Reading side-chain swaps in a minibinder for SycN

The target is the type III secretion chaperone SycN from Verrucomicrobiaceae.

Target sequence: MTSLFDETLAEFGRSIGMEGLALRENNALMLDMQRLGTLAVELIGERSEDVSISLIRQIETPDESACARLLELCHYRAPAPFPARVGWTRSGQLLFAVRMDGYLFTLPNMHQALDWLTSLHDQSSTFVRSA

Starting minibinder: MISVKNVKVVSIERKKNEEGEKLIIAEIEIFAEDFFKKPKRLKGRAILTENGKVKKVAYEFDTPDNLIAMYSISDEAFEELAKKIIEEVEKQ

Here is the predicted structure of the unmutated complex.
């Protein structure tokens, strides 16, 4: 199981031109991806058997109207490959995150998750400003 | 990854935007343990909207590390935390 995660991360790294992509000793990885934002991947669960994938972009701090729209965007029950969660920091990091079972952590699903998170960030850009 | 143990609602501010939508902003402290079983306290805000019968909750934290950690918990733990905050807010 752990080796399958390592293989998927290595394959993902090669697909984006990065050799040797791997989780650190805290079972997490952060990677700056030029136009996409900061990608975070973490093994989660008591047996470290599931995966959390997050994408962070810098924005101007959302006002109260934007906060309400972000909640609706992410918690709206629309068909999605993965349920997503949204949050932000006071300094303007906007995060969307998905969670998947370890069996689902494959190269195609990793790319699908990244595309989905990118789409959420792109949709949010109609009511939050990039910083 | 963190393990959430409890949450405290420190203060509540109720606002209304220009469109008449109600927002509830709750200052919160989340008591948790980190990956190494060390105590961790996450200070932040829960932002809630009223949308009929169901309230939606999002969180604001000080650092991206805390945000990532908080948003990596199980769906069950995430929903339990939201329910607990809503219950505390409604006591006011």
């Amino acid at each position: 199981m752990t080796s399958l995660f390592d293989e998927t991360l290595a394959e993902f790294g090669r697909s984006i031109g990065m050799e040797g992509l791997a989780l650190r000793e805290n079972n997490a990885l952060m990677l700056d991806m030029q136009r996409l934002g900061t990608l975070a991947v973490e093994l989660i669960g008591e047996r470290s058997e599931d995966v959390s994938i997050s994408l962070i972009r810098q924005i101007e701090t959302p006002d109260e109207s934007a906060c309400a729209r972000l909640l609706e965007l992410c918690h709206y029950r629309a068909p999605a490959p993965f349920p997503a969660r949204v949050g932000w920091t006071r300094s303007g990091q906007l995060l969307f995150a998905v969670r998947m079972d370890g069996y689902l952590f494959t190269l195609p699903n990793m790319h699908q998750a990244l595309d989905w998170l990118t789409s959420l960030h792109d949709q949010s850009s109609t009511f939050v400003r990039s910083a | 990854m963190i393990s959430v143990k409890n949450v405290k609602v420190v203060s509540i501010e109720r606002k209304k935007n220009e469109e008449g939508e109600k927002l509830i902003i709750a200052e919160i402290e989340i008591f948790a343990e980190d990956f190494f079983k060390k105590p961790k306290r996450l200070k932040g805000r829960a932002i809630l909207t009223e949308n009929g019968k169901v309230k939606k909750v999002a969180y604001e934290f000080d650092t991206p590390d805390n945000l990532i950690a908080m948003y990596s918990i199980s769906d069950e733990a995430f929903e339990e935390l939201a329910k607990k905050i809503i219950e505390e807010v409604e006591k006011q």

Every structure and binding verdict here comes from computation, not from experiment.

Q: The starting design is the first reference, the design to beat. What happens when its Asn17 goes to Phe, Tyr59 to Leu and Tyr71 to Leu?

A: The variant ranks far higher and becomes the reference, carrying all three swaps forward. Binder position 17, previously without a steady contact, now packs against the target's Glu64, Ser65 and Ala68. The binder's Leu59 keeps a backbone hydrogen bond to the target's Trp88 and adds one to Val86, extending the pairing between strands. In the binder's first helix, Leu71 keeps the backbone bond to the target's Arg85 and the packing on Val86, but sheds tyrosine's other contacts. Smaller side chains may let the strands settle together, though no swap is tested alone.

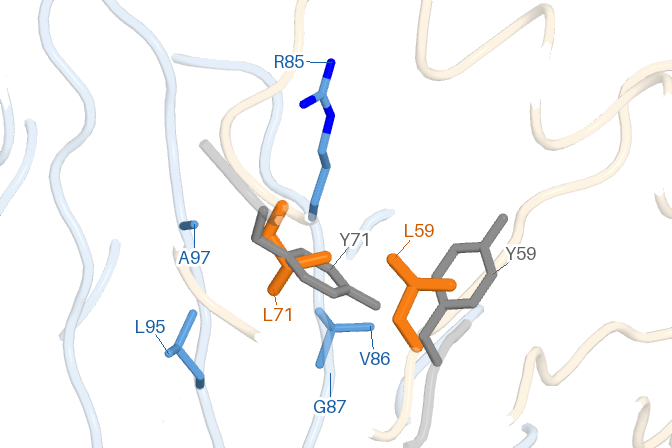
Binder swaps Tyr71 to Leu and Tyr59 to Leu near the target's Arg85, Val86 and Leu95, with old side chains gray, new ones orange and target residues blue. Throughout, dashed lines are the polar contacts of just the one model drawn; some don't hold up in repeat predictions, and the text doesn't count them.

Q: What about the binder's Leu71 to Glu?

A: It is expected to be a much weaker binder. Glutamate keeps the backbone bond to the target's Arg85 but packs on Leu95 instead of Val86, and the binder's Leu59 loses its bond to that valine. A charged group is probably costly on this largely nonpolar patch.

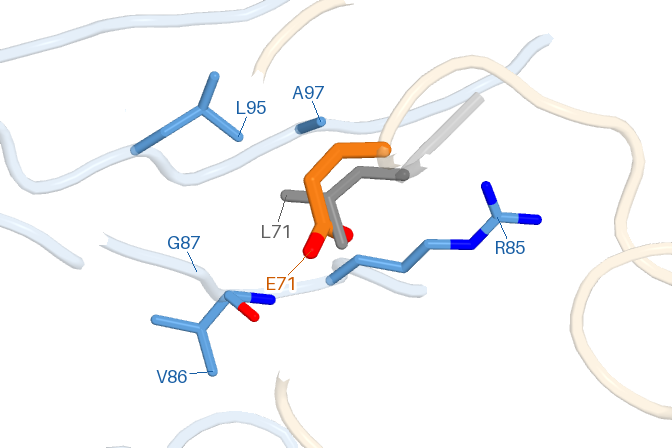
The binder's Leu71 to Glu, with target residues Arg85, Val86 and Leu95.

Q: How does the binder fare with Leu59 to Ser, Leu67 to Met and Ile68 to Leu?

A: It comes out far behind in the prediction, with no reliable placement on the target. In the reference, position 59 pairs with the target's strand, Leu67 lies against the target's Gly87, Trp88 and Leu95, and Ile68 also meets Leu95. Reshaping so much of this nonpolar core may spoil the fit, but the blame cannot be assigned.

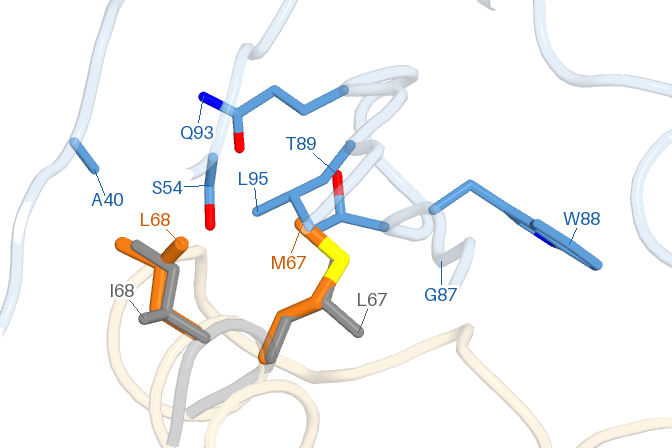
Binder swaps Leu67 to Met and Ile68 to Leu, near the target's Gly87, Trp88 and Leu95.

Q: Suppose the binder takes Ile47 to Leu, Val54 to Thr and Leu67 to Ala?

A: This is a far poorer predicted binder, and its docking is uncertain. In the reference, Ile47 rests on the target's Trp88, while Val54 has no steady contact. Alanine at 67 could leave a hollow over the target's Gly87, which has no side chain to fill it, though the other swaps may contribute.

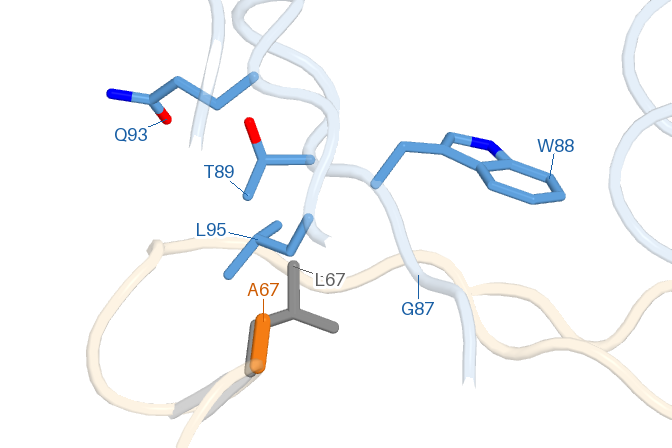
The binder's Leu67 to Ala, with the target's Gly87, Trp88 and Leu95.

Q: What does the binder's Asp65 to Val do?

A: The ranking barely moves, and the reference stays. Neither side chain at this helix position holds a steady contact with the target, which likely explains why trading charge for a nonpolar group matters so little.

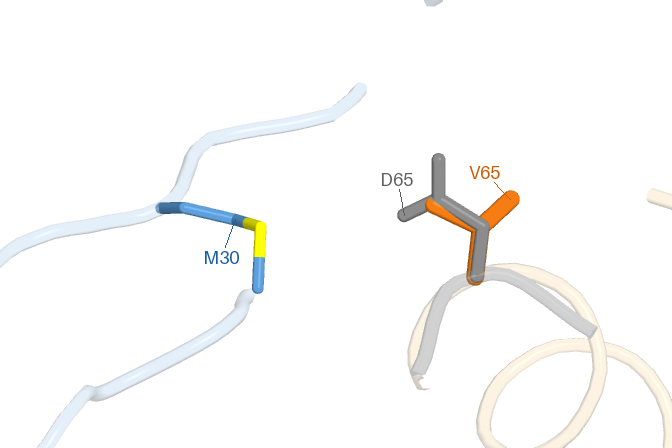
The binder's Asp65 to Val, shown with the target's Met30.

Q: And Lys15 to Leu, on the binder's first strand?

A: The two come out about level in the prediction, so lysine stays. Leucine still packs against the target's Glu64 but cannot form lysine's salt bridge with it. That charge pair appears dispensable, as salt bridges at an interface's edge often are.

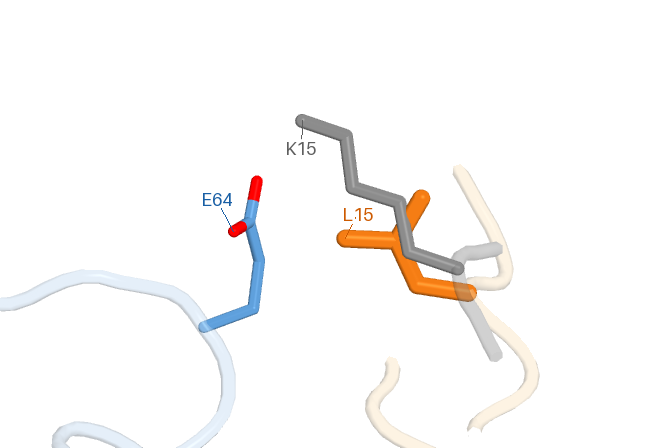
The binder's Lys15 to Leu beside the target's Glu64.

Q: What follows from Val10 to Lys, Phe17 to Asn and Lys38 to Asp in the binder?

A: Predicted binding is about the same, and the reference is kept. Positions 10 and 38 have no steady target contact before or after. Asn17 only grazes the target's Ser65 and Ala68, where phenylalanine packs. Since undoing that earlier swap costs so little here, the first trial's gain probably owes more to Leu59, Leu71 or both.

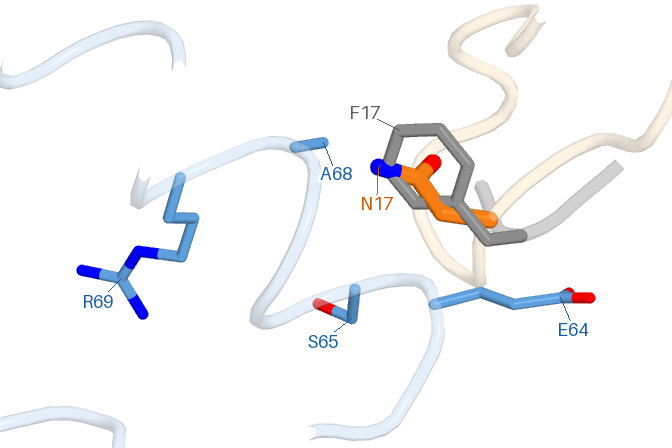
The binder's Phe17 to Asn, with the target's Glu64, Ser65 and Ala68.

Q: Where do the binder swaps Glu18 to Asp, Leu48 to Phe and Glu60 to Arg lead?

A: The design ranks far lower. The shorter Asp18 loses a salt bridge to the target's Arg69, while position 48 only brushes the target's Leu71 either way. Arg60 still packs on the target's Trp88, but gives up glutamate's hydrogen bond to it and brings positive charge near the target's Arg90. Repulsion is a plausible cause, though this trial does not isolate it.

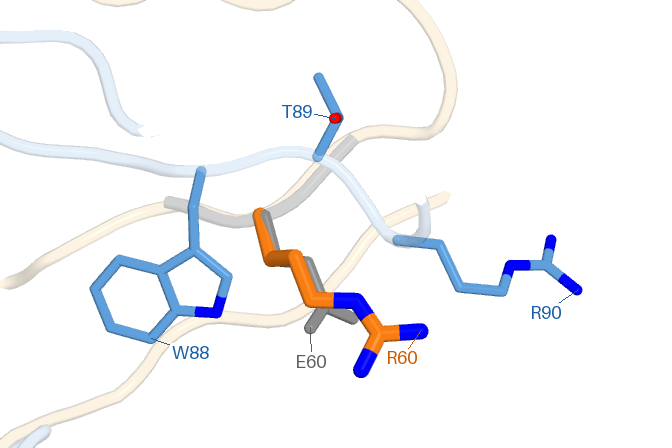
The binder's Glu60 to Arg, with the target's Trp88, Thr89 and Arg90.

Q: Next, what of the binder's Thr49 to Val, Lys56 to His and Leu71 to Met?

A: A much weaker binder is expected. Position 49 moves from the target's Ala68 to the target's Leu71. His56 packs along the target's Leu71, Cys74 and His75, but lacks lysine's hydrogen bond to the Cys74 backbone. The binder's Met71 leaves the target's Val86 for Arg85 and Leu95, and the binder's Leu59 again loses its bond to Val86. This echoes the glutamate result and suggests that shape matters at 71 as well as polarity, although three swaps share the outcome.

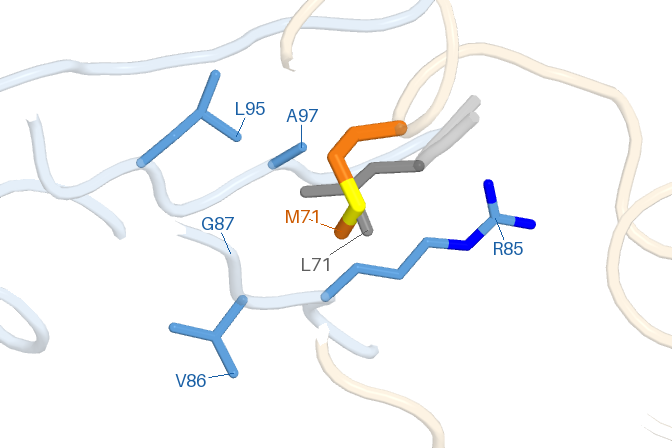
The binder's Leu71 to Met, with the target's Arg85, Val86 and Leu95.

Q: How about Met1 to Lys, Lys56 to Glu and Leu67 to Phe in the binder?

A: The variant falls far behind in the prediction, which finds no dependable binding arrangement. In the reference, Met1 touches the target's Asn27, and Lys56 meets its Cys74 and His75. Charge reversal at 56 could hurt, as could a bulky ring at 67 over the target's Gly87; these effects cannot be separated.

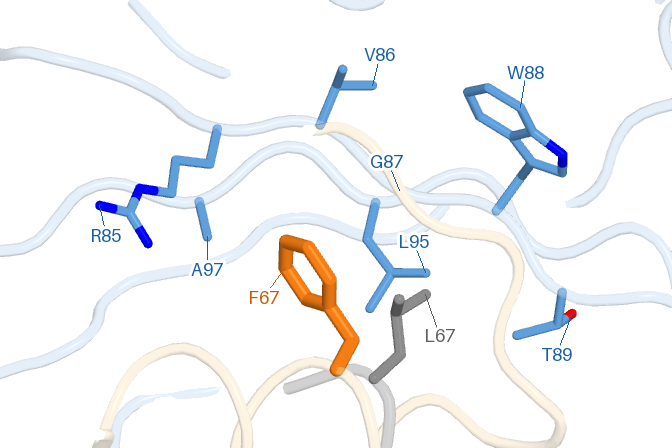
The binder's Leu67 to Phe, with the target's Gly87, Trp88 and Leu95.

Q: What if the binder's Ala58 goes to Val?

A: It ranks far lower. Both residues pack against the target's Leu71, Val86 and Trp88, so the contacts alone do not explain the drop. Position 58 sits right beside the paired backbones, and valine's extra methyl groups may crowd a space that suits alanine.

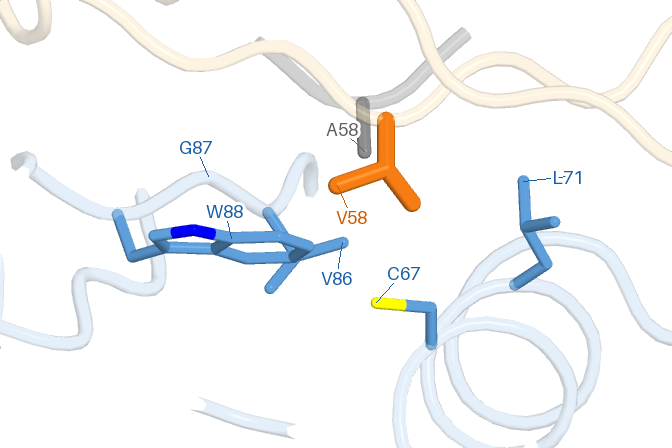
The binder's Ala58 to Val among the target's Leu71, Val86 and Trp88.

Q: What comes of Ile73 to Asn, in the loop between the binder's helices?

A: It is a poorer predicted binder. The backbone hydrogen bond to the target's Arg85 survives, but the one to Arg99 disappears. Because these bonds use the main chain, isoleucine may help indirectly, by holding the loop in shape.

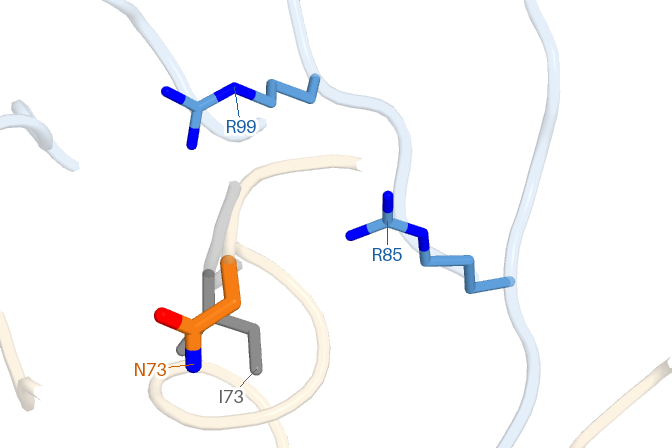
The binder's Ile73 to Asn, with the target's Arg85 and Arg99.

Q: And the binder's Phe61 to Leu?

A: It ranks about level with the reference, which is retained. Both residues make the same backbone hydrogen bond to the target's Trp88, so this strand position seems not to need an aromatic ring.

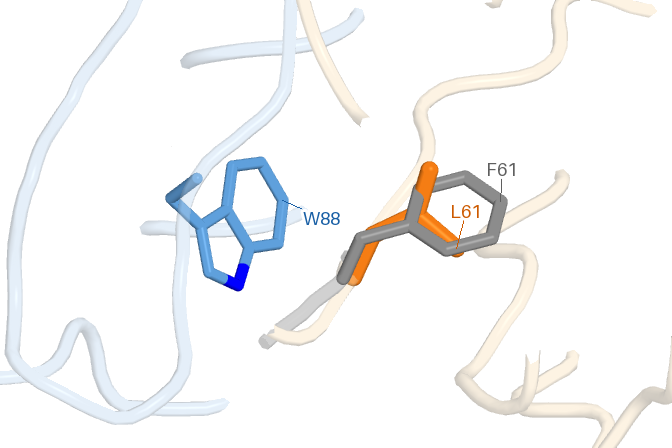
The binder's Phe61 to Leu beside the target's Trp88.

Q: What is the effect of Leu23 to Thr, on the binder's second strand?

A: The design is expected to be a weaker binder. Leucine packs against Glu64, Cys67 and Ala68 on a target helix, whereas threonine hardly reaches Glu64. The binder's Phe17 also loses touch with that alanine. A short polar side chain probably covers this surface too thinly.

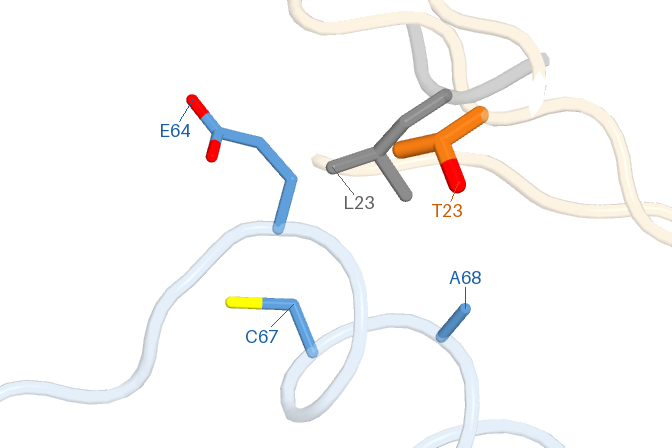
The binder's Leu23 to Thr, with the target's Glu64, Cys67 and Ala68.

Q: How does the binder's Ala58 to Lys turn out?

A: It comes out far behind in the prediction, without a trustworthy docked structure. A long, charged side chain replaces the methyl group nestled among the target's Leu71, Val86 and Trp88. Together with the valine result, this suggests there is little spare room.

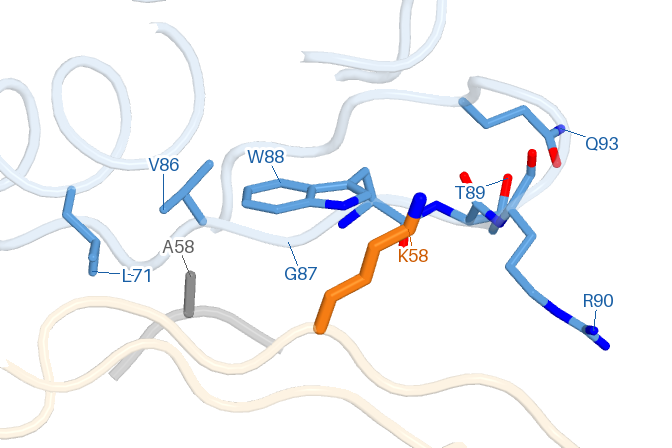
The binder's Ala58 to Lys, overlaid on the reference pose, with the target's Leu71, Val86 and Trp88.

Q: What happens with the binder's Phe17 to Arg?

A: This one ranks lower. Arginine keeps the packing on the target's Ala68 and gains a salt bridge to Glu72, but leaves Glu64 and Ser65. Asparagine is tolerated here with even less contact, so lost packing hardly explains the decline. A new salt bridge evidently does not guarantee a better prediction.

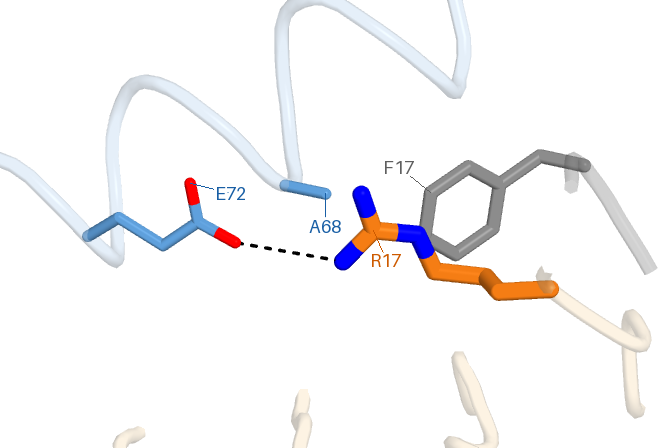
The binder's Phe17 to Arg near the target's Ala68 and Glu72, with the old binder overlaid on the new pose.

Q: What about combining Leu67 to Met, Leu71 to Glu and Ser74 to Arg in the binder?

A: The result is a much poorer predicted binder, with no credible pose. Glu71 is already costly alone and may account for much of this. Met67 also alters the packing on the target's Gly87, Trp88 and Leu95, while Arg74 puts positive charge where serine skims the target's Arg85 and Arg99.

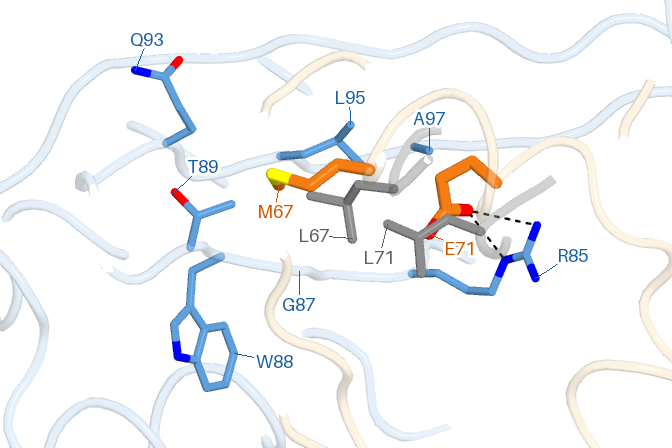
Binder swaps Leu67 to Met and Leu71 to Glu, with the target's Arg85, Trp88 and Leu95.

Q: Where does the binder land with Ile47 to Phe, Lys56 to Leu and Pro64 to Asn?

A: It ranks far lower, and it sits differently on the target. Position 47 leaves the target's Trp88 and only just reaches Glu42. Position 56 moves from the target's Cys74 and His75 to Thr89 and Leu95, and position 64 loses the target's Gln93. A ring too large for the space beside Trp88 could displace the binder, but no single swap can be blamed.

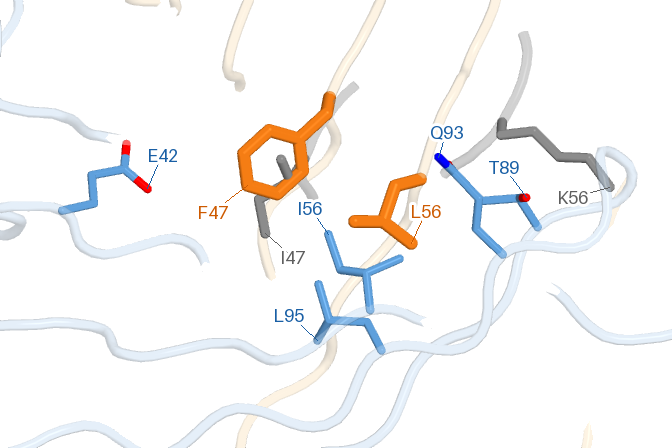
Binder swaps Lys56 to Leu and Ile47 to Phe near the target's Glu42, Thr89 and Leu95, with the old binder overlaid on the new pose.

Q: What does Pro64 to Val do, in the binder's first helix?

A: It comes out ahead in the prediction and becomes the reference. Valine packs on the target's Gln93 just as proline does, so the contacts do not explain the gain. It may fit that surface more snugly, or free the backbone from proline's ring.

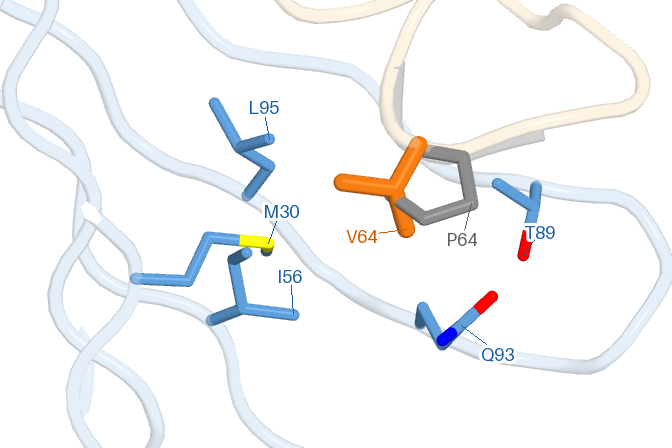
The binder's Pro64 to Val, with the target's Thr89, Gln93 and Leu95.

That design is the best overall, carrying Asn17 to Phe, Tyr59 to Leu, Pro64 to Val and Tyr71 to Leu. It ranks far higher than the start, and its interface is predicted with confidence.

Final minibinder: MISVKNVKVVSIERKKFEEGEKLIIAEIEIFAEDFFKKPKRLKGRAILTENGKVKKVALEFDTVDNLIAMLSISDEAFEELAKKIIEEVEKQ

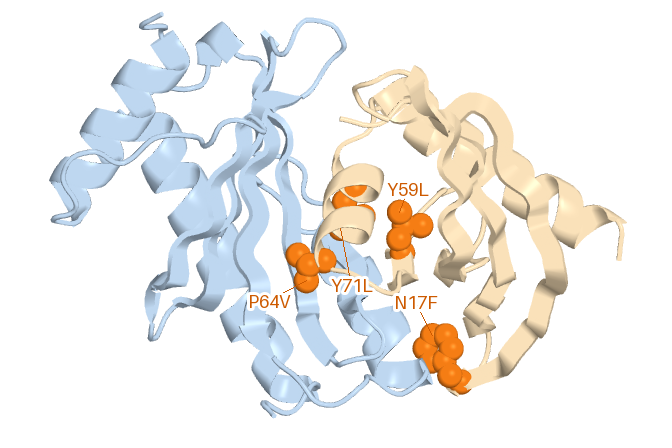
The whole final complex, with the target pale blue, the binder pale orange and the side chains that differ from the start as orange spheres.

For this target, the predictions favor a binder strand, through positions 59 to 61, that pairs backbone to backbone with the target's Val86 and Trp88. Beside it they favor a tiny alanine at binder position 58 and nonpolar side chains of moderate size: Leu23 on the target's helix, Ile47 on its Trp88, Val64 on its Gln93, Leu67 and Ile68 on its Leu95, and Leu71 on its Val86. The evidence for 47, 67 and 68 comes only from combined swaps.

Around that core, the favored design keeps Ile73 in its loop and places acidic residues by the target's arginines, with the binder's Glu60 and Asp62 near Arg90 and its Asp75 at Arg85. Binder positions 15, 61 and 65 tolerate the swaps tried. The predictions argue against bulk at 58, a negative charge at 71, small polar residues at 23 or 73, arginine at 17 and, less certainly, a positive charge facing the target's Arg90.